# Reading an Interface One Swap at a Time

Our target is a DUF3168 domain-containing protein from Bacillota, and the binder is a small protein of 92 residues, built largely from strands. Nothing here has been made or tested at the bench: every structure and every binding outcome is computed.

The target: MYDINLELRDILKQIDGVNVCFAYPDNFNKLPAIAYYTLTDKGSMSYDNTVVTNDTTVQIDIYADYPQTCFELSERVYKLLTDNEYYHEMTMDVPNPDDKSIKHKTMRFTKVVERND

The starting design: GVYRLRVPDLRLVFRIDIAANGRVEVRSEDNPNREVRYPNQGDLLLVVANDDDGRRWAILVYREPRGLEQVPTRAAAMAEDGEVLPATVVLQ

Co-folded model of the target and the binder:
Amino acid sequence: MYDINLELRDILKQIDGVNVCFAYPDNFNKLPAIAYYTLTDKGSMSYDNTVVTNDTTVQIDIYADYPQTCFELSERVYKLLTDNEYYHEMTMDVPNPDDKSIKHKTMRFTKVVERND
Amino acid sequence: GVYRLRVPDLRLVFRIDIAANGRVEVRSEDNPNREVRYPNQGDLLLVVANDDDGRRWAILVYREPRGLEQVPTRAAAMAEDGEVLPATVVLQ
Repeated sequence: MYDINLELRDILKQIDGVNVCFAYPDNFNKLPAIAYYTLTDKGSMSYDNTVVTNDTTVQIDIYADYPQTCFELSERVYKLLTDNEYYHEMTMDVPNPDDKSIKHKTMRFTKVVERND
Repeated sequence: GVYRLRVPDLRLVFRIDIAANGRVEVRSEDNPNREVRYPNQGDLLLVVANDDDGRRWAILVYREPRGLEQVPTRAAAMAEDGEVLPATVVLQ
């Protein structure tokens, strides 16, 4: 079974100086942080009918003290994921009304992975 | 509106309050001491909590536009190791 969460973690840990976490940082004492998780996706049929591919959507959340840090990390995430066959779908800034000192940028990518019936 | 989010296999139950202005609040109904994080994710409401064994779950609540609102319609729970469990979100 292809483990996209493990792949994401391994790729993102190539970025020095960031706290890489599943889903959400345990706390904001270790910024910058990058959280990752996958969204459930529909299966894709292959044209040979013996292999079914999934379009798997992944979401990457970047948390930092400064907006420029989020921007710089988003560029590094973009390059690392696109170099590993992820397709970029969107990047957006996300407000944090509970703590305006935390800057949050979210990114979404898609990857096609094989699965067997 | 008020929604109830359930992950039956984990016996997790959450209340989701979505105000008319789009503000979201989430709390556990199965355990009032359970810490719940619910970062704003645009068209996705991410609910993060640990189960009773301390295992972390990302509970994905998918929302669809209805006028100017983003309405919860579907949910699923995912653990770090990729295990997926069914979840439901129901308007109260």

Let's see how it sits. Strands 4, 5 and 6 of the binder carry most of the contact. At one edge, the binder's Arg37, Pro39 and Val48 rest on the target's Tyr24, and Arg56 forms a salt bridge with the target's Asp26. In the middle, Leu46 and Leu60 cover the target's Tyr37, and Ala58 sits on its Phe22. Tyr62 hydrogen-bonds to the target's Thr40, Gln41 to its Tyr37, Gln59 and Asp61, and Asp43 pairs with its Arg108. At the far end, Glu80 reaches the target's Asn5, Arg9, Phe22 and Tyr36. This is our first baseline.

## Strands 5 and 7

The first design makes two swaps: glutamate 35 to proline and valine 48 to alanine. Glu35, in a loop, has no steady contact with the target. Val48, on strand 5, lies against the target's Ala23 and Tyr24. I'd call the pair a predicted winner for binding the target, and both swaps go into the baseline. Ala48 now only grazes Ala23 and Tyr24, while the binder's Tyr62 and Arg74 pick up the target's Asp41. Perhaps the smaller side chain eases the fit, but the two swaps can't be separated.

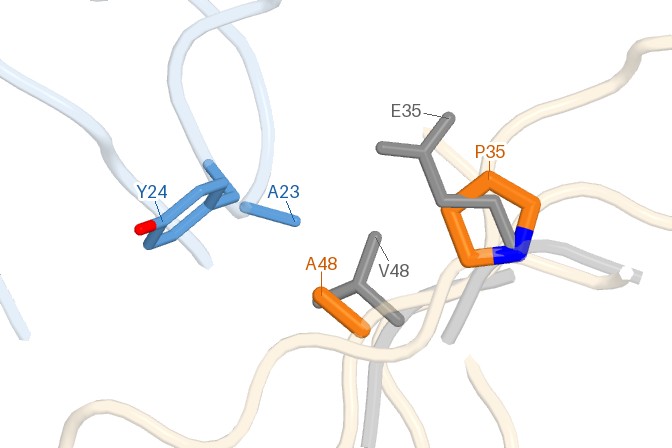
Close-up of valine 48 to alanine and glutamate 35 to proline, with the target's Ala23 and Tyr24; old side chains are gray, new ones orange and target residues blue. Only one of the repeated predictions is pictured each time, with dashes for its possible hydrogen bonds; the description keeps to bonds found in a majority of the models.

Next, on strand 7, comes alanine 79 to glycine. Ala79 makes only light contact with the target's Asn5 and Phe22. The predicted binding call for this swap is a gain, and glycine stays. Its backbone now hydrogen-bonds to Asn5, possibly because there is no side chain in the way. The price is a salt bridge between the binder's Arg23 and the target's Asp98, along with some of the new Asp41 contacts.

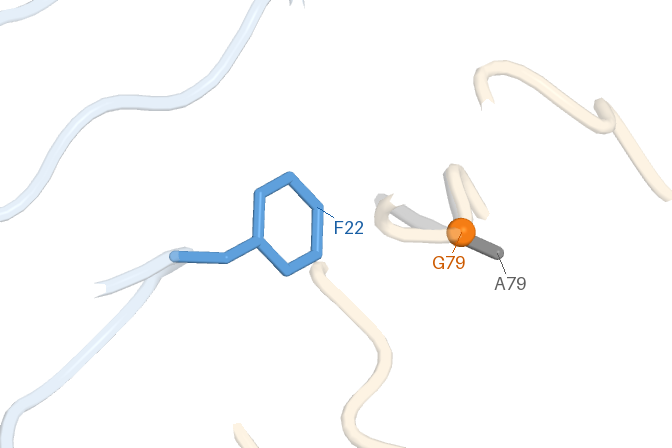
Close-up of alanine 79 to glycine, with the target's Phe22.

## The face of strand 6

This design changes three residues: aspartate 43 to glutamate, leucine 44 to isoleucine and leucine 60 to arginine. In the baseline, Asp43 pairs with the target's Arg108, Leu44 lies on its Leu39, and Leu60 covers both Tyr37 and Leu39. After these swaps, the predicted affinity for the target is much lower, so the baseline stands. The model finds no trustworthy placement, which leaves no new contacts to read. Putting a charge where Leu60 met greasy surface is a likely problem, though the other two swaps may share the blame.

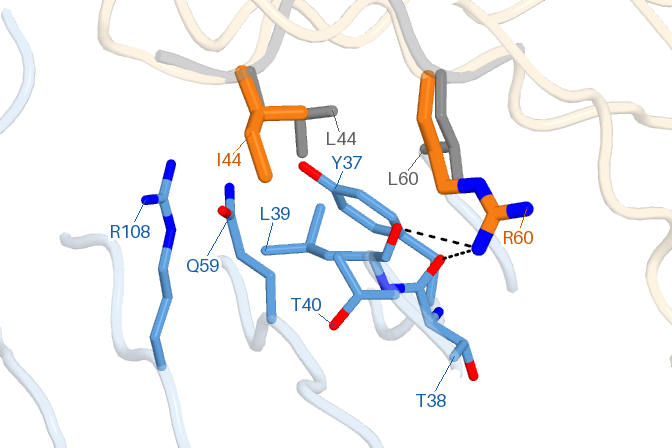
Close-up of leucine 60 to arginine and leucine 44 to isoleucine, with the target's Tyr37, Thr38, Leu39, Thr40, Gln59 and Arg108.

Now a single swap, alanine 58 to glutamate. Ala58 sits on the target's Phe22. Per the model, this swap probably impairs recognition of the target, and badly; we keep alanine. The docked position is too uncertain to interpret. My inference is that a larger, charged side chain suits this spot against Phe22 poorly.

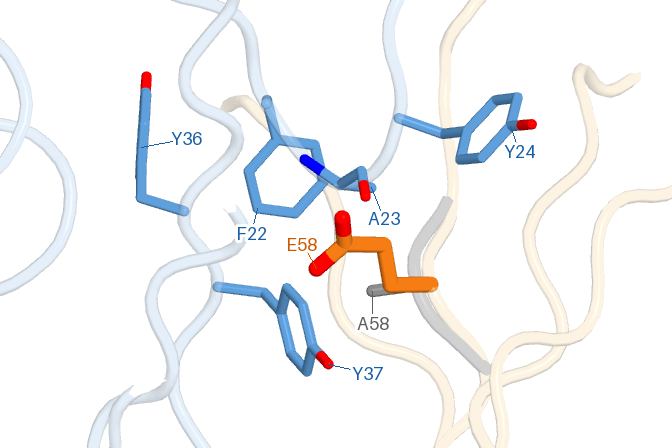
Close-up of alanine 58 to glutamate, laid onto the earlier design's pose, with the target's Phe22, Ala23, Tyr24, Tyr36 and Tyr37.

Then two shortenings: leucine 60 to valine and glutamate 80 to aspartate. Leu60 covers the target's Tyr37 and Leu39; Glu80 bonds to Asn5 through its backbone and rests on Phe22. I'd call this pair a predicted loser for binding the target, and neither swap is kept. Val60 still meets both of its neighbors, but Asp80 keeps only Phe22, and Tyr62 loses its side-chain bond to Thr40. Shorter side chains may simply reach less well, and we can't say which matters more.

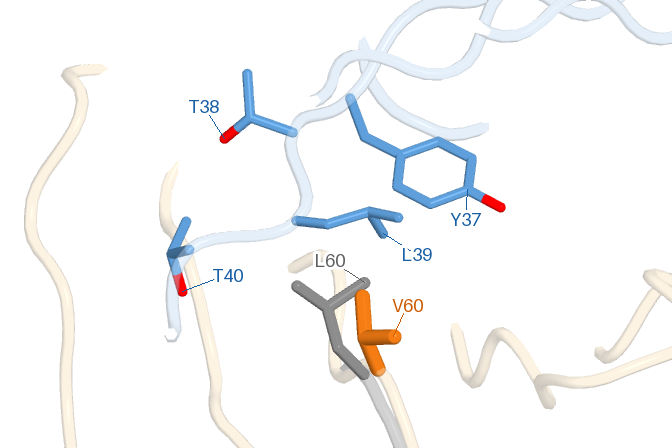
Close-up of leucine 60 to valine, with the target's Tyr37, Thr38, Leu39 and Thr40.

The next design takes three neighbors on the strand: alanine 58 to aspartate, leucine 60 to valine and tyrosine 62 to valine. Between them, the old residues touch the target's Phe22, Tyr37 and Leu39, and Tyr62 hydrogen-bonds to Thr40. The predicted binding call for the trio is a heavy loss, and the baseline is unchanged. The model can't place the complex with any assurance. Valine can't make tyrosine's side-chain hydrogen bonds, and aspartate adds charge beside Phe22; either could contribute.

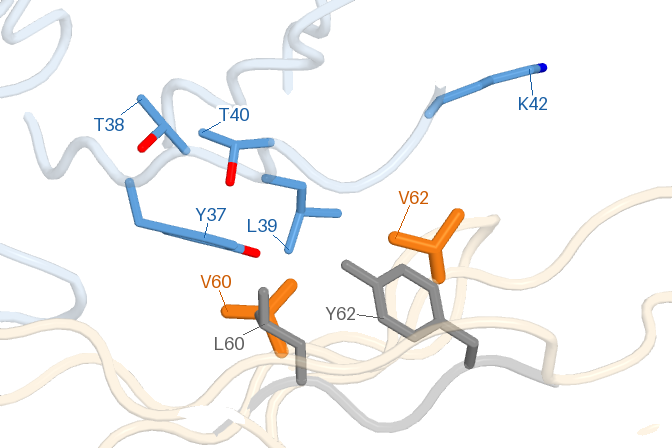
Close-up of leucine 60 to valine and tyrosine 62 to valine, with the target's Tyr37, Thr38, Leu39, Thr40 and Lys42.

## Strand 4 and its neighbors

On strand 4, we try asparagine 40 to arginine. Asn40 hydrogen-bonds to the target's Tyr37 and Asp61. After this swap, the predicted affinity for the target is lower, and asparagine stays. Arg40 makes only slight contact with Val94 and Pro97, while the binder's Gln41 takes up bonds to Tyr37, Gln59 and Asp61. With those polar contacts replaced, the contact list doesn't really explain the drop.

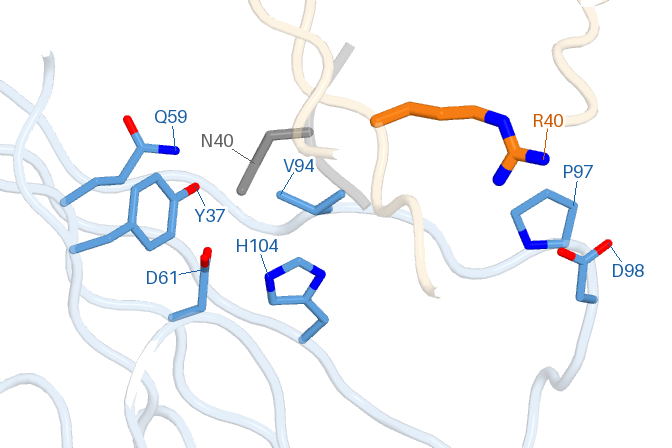
Close-up of asparagine 40 to arginine, with the target's Tyr37, Gln59, Asp61, Val94, Pro97, Asp98 and His104.

Three swaps again: aspartate 43 to glutamine, alanine 48 to glycine and tyrosine 62 to asparagine. Asp43 pairs with the target's Arg108, Ala48 brushes Ala23 and Tyr24, and Tyr62 bonds to Thr40. Per the model, the set probably impairs recognition of the target severely, and none of it carries forward. No reliable pose emerges. Glutamine has no charge to offer Arg108, which may hurt, but the swaps can't be told apart.

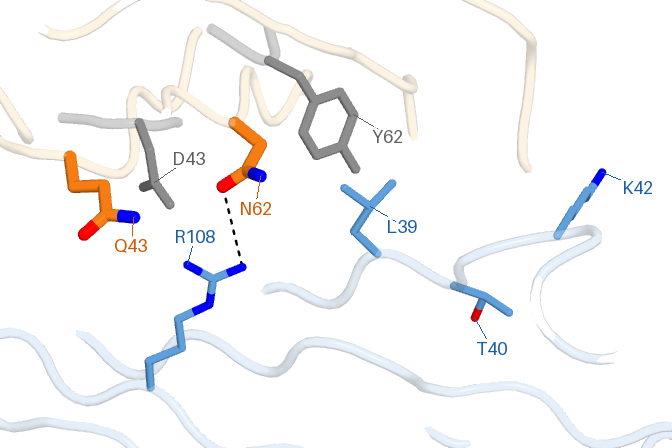
Close-up of tyrosine 62 to asparagine and aspartate 43 to glutamine, with the target's Leu39, Thr40, Lys42 and Arg108.

Back on strand 4, arginine 37 to glutamate reverses a charge. Arg37 lies along the target's Tyr24. I'd call this swap a predicted loser for binding the target, so arginine remains. Yet Glu37 still covers Tyr24 and even hydrogen-bonds to it. Elsewhere, Asn40 gives up its bonds to Tyr37 and Asp61 while Gln41 gains some. The contacts alone don't account for the result.

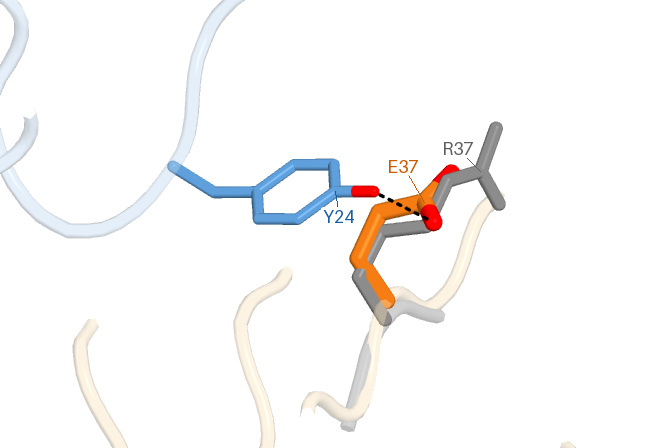
Close-up of arginine 37 to glutamate, with the target's Tyr24.

## The middle of the sheet

In the middle of strand 5, we swap leucine 46 to arginine. Leu46 lies on the target's Tyr37. The predicted binding call is a large loss, and leucine keeps its place. The model offers no dependable pose. A bulky charge in place of an oily side chain against an aromatic ring is the likely trouble.

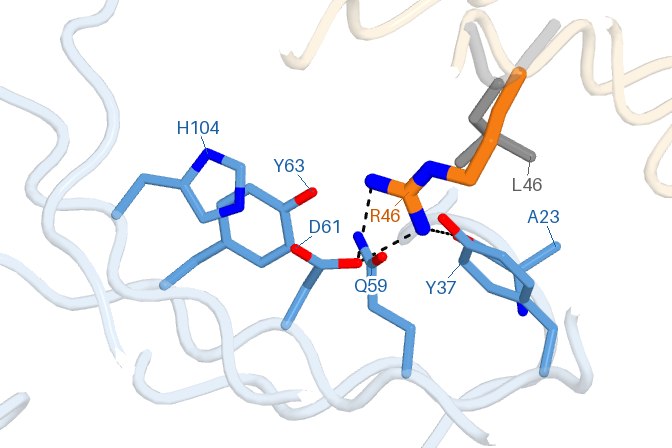
Close-up of leucine 46 to arginine, with the target's Ala23, Tyr37, Gln59, Asp61, Tyr63 and His104.

The next design pairs asparagine 40 to serine with alanine 58 to leucine. Asn40 bonds to the target's Tyr37 and Asp61; Ala58 sits on Phe22. After these swaps, the predicted affinity for the target is far lower, and the baseline holds. The docking is unresolved. Leucine is uncharged, so charge can't be the whole story at position 58; size may matter too, though serine 40 is a possible culprit.

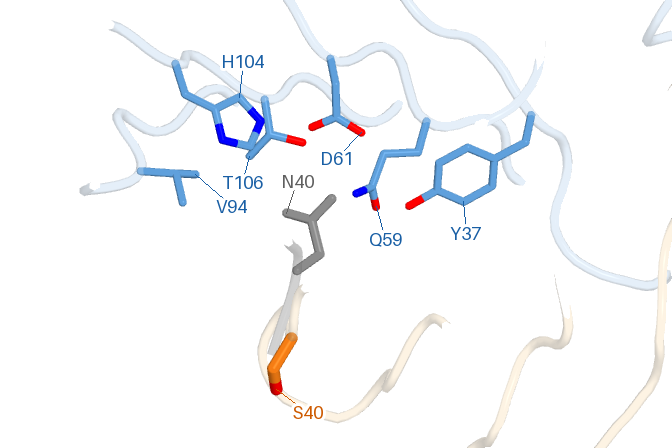
Close-up of asparagine 40 to serine, with the target's Tyr37, Gln59, Asp61, Val94, His104 and Thr106.

## Position 41

Here is one swap in the loop after strand 4: glutamine 41 to phenylalanine. In the current baseline, Gln41 has no steady contact with the target. Per the model, the swap probably enhances recognition of the target, and Phe41 joins the baseline. It now lies against the target's Asp61, Val94, His104 and Thr106, although Asn40 loses its bonds to Tyr37 and Asp61. A broad aromatic side chain plausibly covers more surface here than glutamine did.

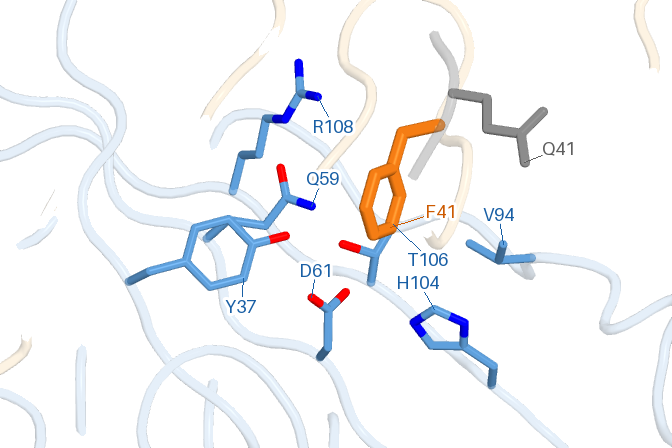
Close-up of glutamine 41 to phenylalanine, with the target's Tyr37, Gln59, Asp61, Val94, His104, Thr106 and Arg108.

Now phenylalanine 41 to alanine, alanine 48 back to valine, and methionine 78 to glutamine. Phe41 has the four contacts just described, Ala48 brushes Ala23 and Tyr24, and Met78 covers Phe22 and Thr38. I'd call this trio a clear predicted loser for binding the target, so all three revert. Val48 sits on Ala23 and Tyr24 again, and Gln78 even adds hydrogen bonds to Asn5 and Thr38. Ala41, however, touches the target only faintly. Losing the aromatic surface is the likeliest reason, though not an isolated one.

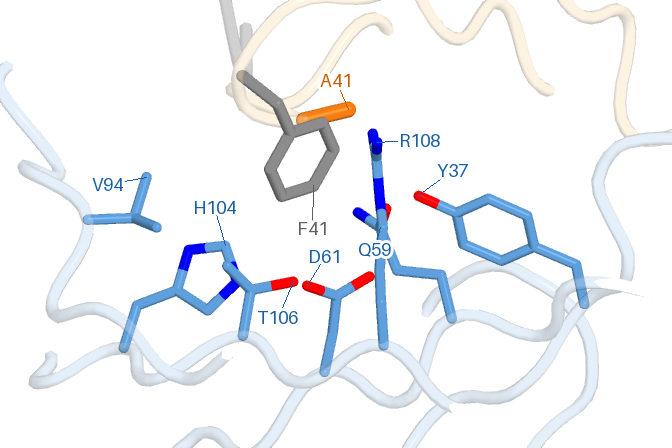
Close-up of phenylalanine 41 to alanine, with the target's Tyr37, Gln59, Asp61, Val94, His104, Thr106 and Arg108.

## Around the target's Phe22

This design combines arginine 56 to serine, alanine 58 to leucine and arginine 74 to glutamine. Arg56 covers the target's Phe22 and Ala23, bonds to the backbone of Tyr24 and pairs with Asp26. Ala58 touches Phe22 and Tyr37, and Arg74 pairs with Asp41. The predicted binding call for the set is a severe loss, and nothing is retained. No pose can be trusted. Two salt bridges are given up while leucine adds bulk at 58, and any of these could weigh in.

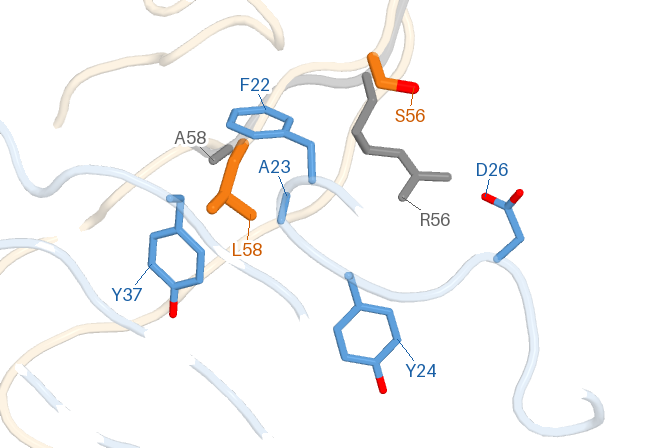
Close-up of alanine 58 to leucine and arginine 56 to serine, laid onto the earlier design's pose, with the target's Phe22, Ala23, Tyr24, Asp26 and Tyr37.

Next: arginine 37 to tryptophan, alanine 58 to phenylalanine and glutamate 80 to glutamine. Arg37 rests on the target's Tyr24, Ala58 on Phe22 and Tyr37, and Glu80 on Phe22. After these swaps, the predicted affinity for the target is very much lower, and the baseline stays put. Once more, the model is unsure how the partners meet. Bulk at position 58 is again a suspect, but only one of three.

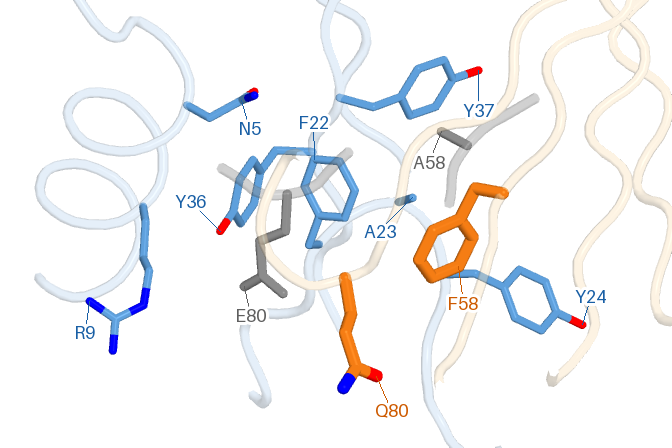
Close-up of alanine 58 to phenylalanine and glutamate 80 to glutamine, with the target's Asn5, Arg9, Phe22, Ala23, Tyr24, Tyr36 and Tyr37.

## From Tyr24 across to His104

Three swaps spread across the face: proline 39 to serine, phenylalanine 41 to tyrosine and arginine 56 to threonine. Pro39 lies on the target's Tyr24, Phe41 on Asp61, Val94, His104 and Thr106, and Arg56 has its salt bridge with Asp26 and its contacts around Phe22. Per the model, the set probably enhances recognition of the target, and all three move into the baseline. Tyr41 keeps the aromatic contacts, adds Met92, and hydrogen-bonds to Tyr37 and Asp61. Thr56 retains only Phe22, and Ser39 makes light contact. Tyrosine's added polar group may help, but the three arrive together.

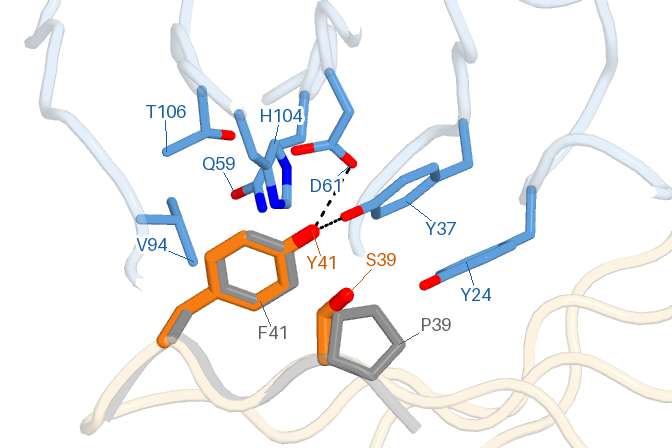
Close-up of phenylalanine 41 to tyrosine and proline 39 to serine, with the target's Tyr24, Tyr37, Gln59, Asp61, Val94, His104 and Thr106.

## The Thr40 side and the Glu80 loop

Tyrosine 38 to phenylalanine, alanine 48 to isoleucine and tyrosine 62 to tryptophan come as a set. Tyr38 barely reaches the target's Tyr24, Ala48 rests on that same residue, and Tyr62 hydrogen-bonds to Thr40. I'd call the set a strong predicted loser for binding the target, and it is dropped. Ile48 still meets Tyr24, but Trp62 trades its Thr40 bonds for contact with Leu39, and Glu80 loses its bond to Tyr36. The lost hydrogen bonds are a reasonable suspect, not a proven one.

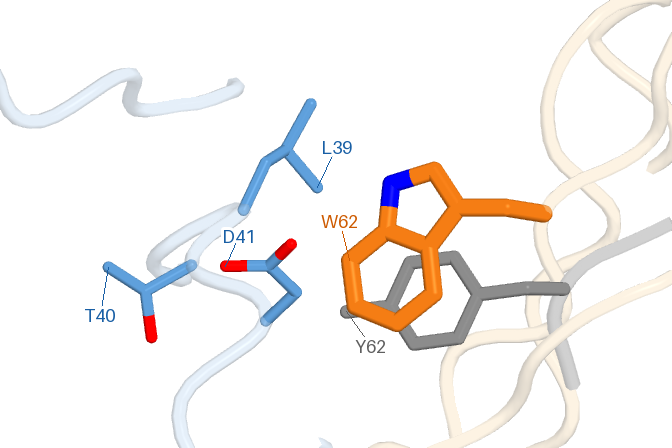
Close-up of tyrosine 62 to tryptophan, with the target's Leu39, Thr40 and Asp41.

Another pair: leucine 44 to proline and glutamate 80 to glutamine. Leu44 has only loose contacts, while Glu80 pairs with the target's Arg9, bonds to Asn5 and Tyr36, and rests on Phe22. The predicted binding call is a steep loss, and the baseline is kept. Gln80 holds only Phe22; Pro44 settles on Leu39, and Tyr41 loses its hydrogen bonds. Removing the negative charge opposite Arg9 probably costs something, but proline 44 may disturb things too.

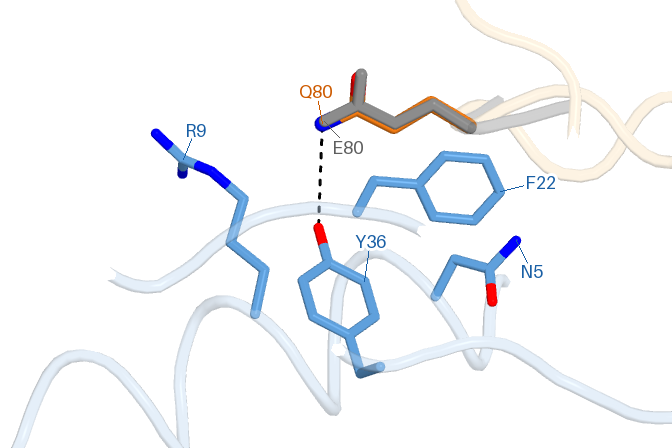
Close-up of glutamate 80 to glutamine, with the target's Asn5, Arg9, Phe22 and Tyr36.

So the overall best is the design with proline 35, serine 39, tyrosine 41, alanine 48, threonine 56 and glycine 79. It is predicted to bind far better than the starting design.

The final design: GVYRLRVPDLRLVFRIDIAANGRVEVRSEDNPNRPVRYSNYGDLLLVAANDDDGRTWAILVYREPRGLEQVPTRAAAMGEDGEVLPATVVLQ

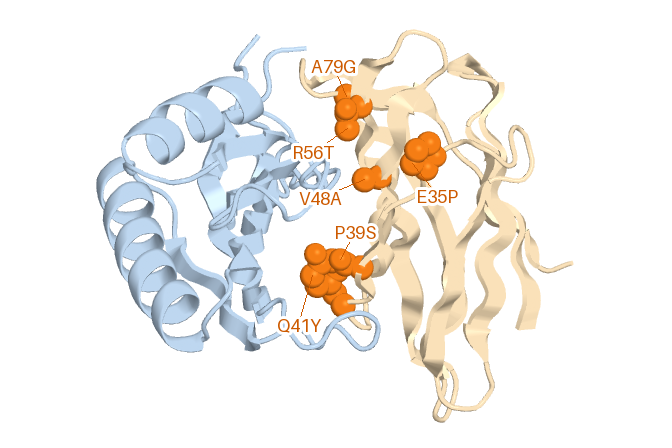
The whole final complex, with the target in pale blue, the binder in pale orange, and side chains that differ from the start as orange spheres.

## What this target wants from a binder

The predictions favor an aromatic residue at binder position 41, facing the target's Asp61, Val94, His104 and Thr106. Phenylalanine beats glutamine on its own; tyrosine arrives in a winning set, and alanine falls in a losing one.

They favor leucine at 46 and 60, over the target's Tyr37, with arginine to be avoided. The evidence at 46 is direct; at 60 it comes from combinations, where valine also loses. Position 58, against Phe22, seems to want to stay small: glutamate fails alone, and aspartate, leucine and phenylalanine fail in company.

Around the rim, the predictions favor polar and charged partners: tyrosine at 62 for Thr40, aspartate at 43 for Arg108, and glutamate at 80 for Arg9 and Asn5. Every replacement tried at these three loses, but always alongside other swaps. Arginine at 37 is favored over glutamate, though the contacts don't say why.

Alanine at 48 and glycine at 79 are both in the best design, but only the glycine is tested alone. The salt bridge from Arg56 to Asp26 looks dispensable, at least when threonine arrives with serine 39 and tyrosine 41. On these predictions, then, keep the center oily, position 58 small, position 41 aromatic, and the charges at the rim matched to their partners.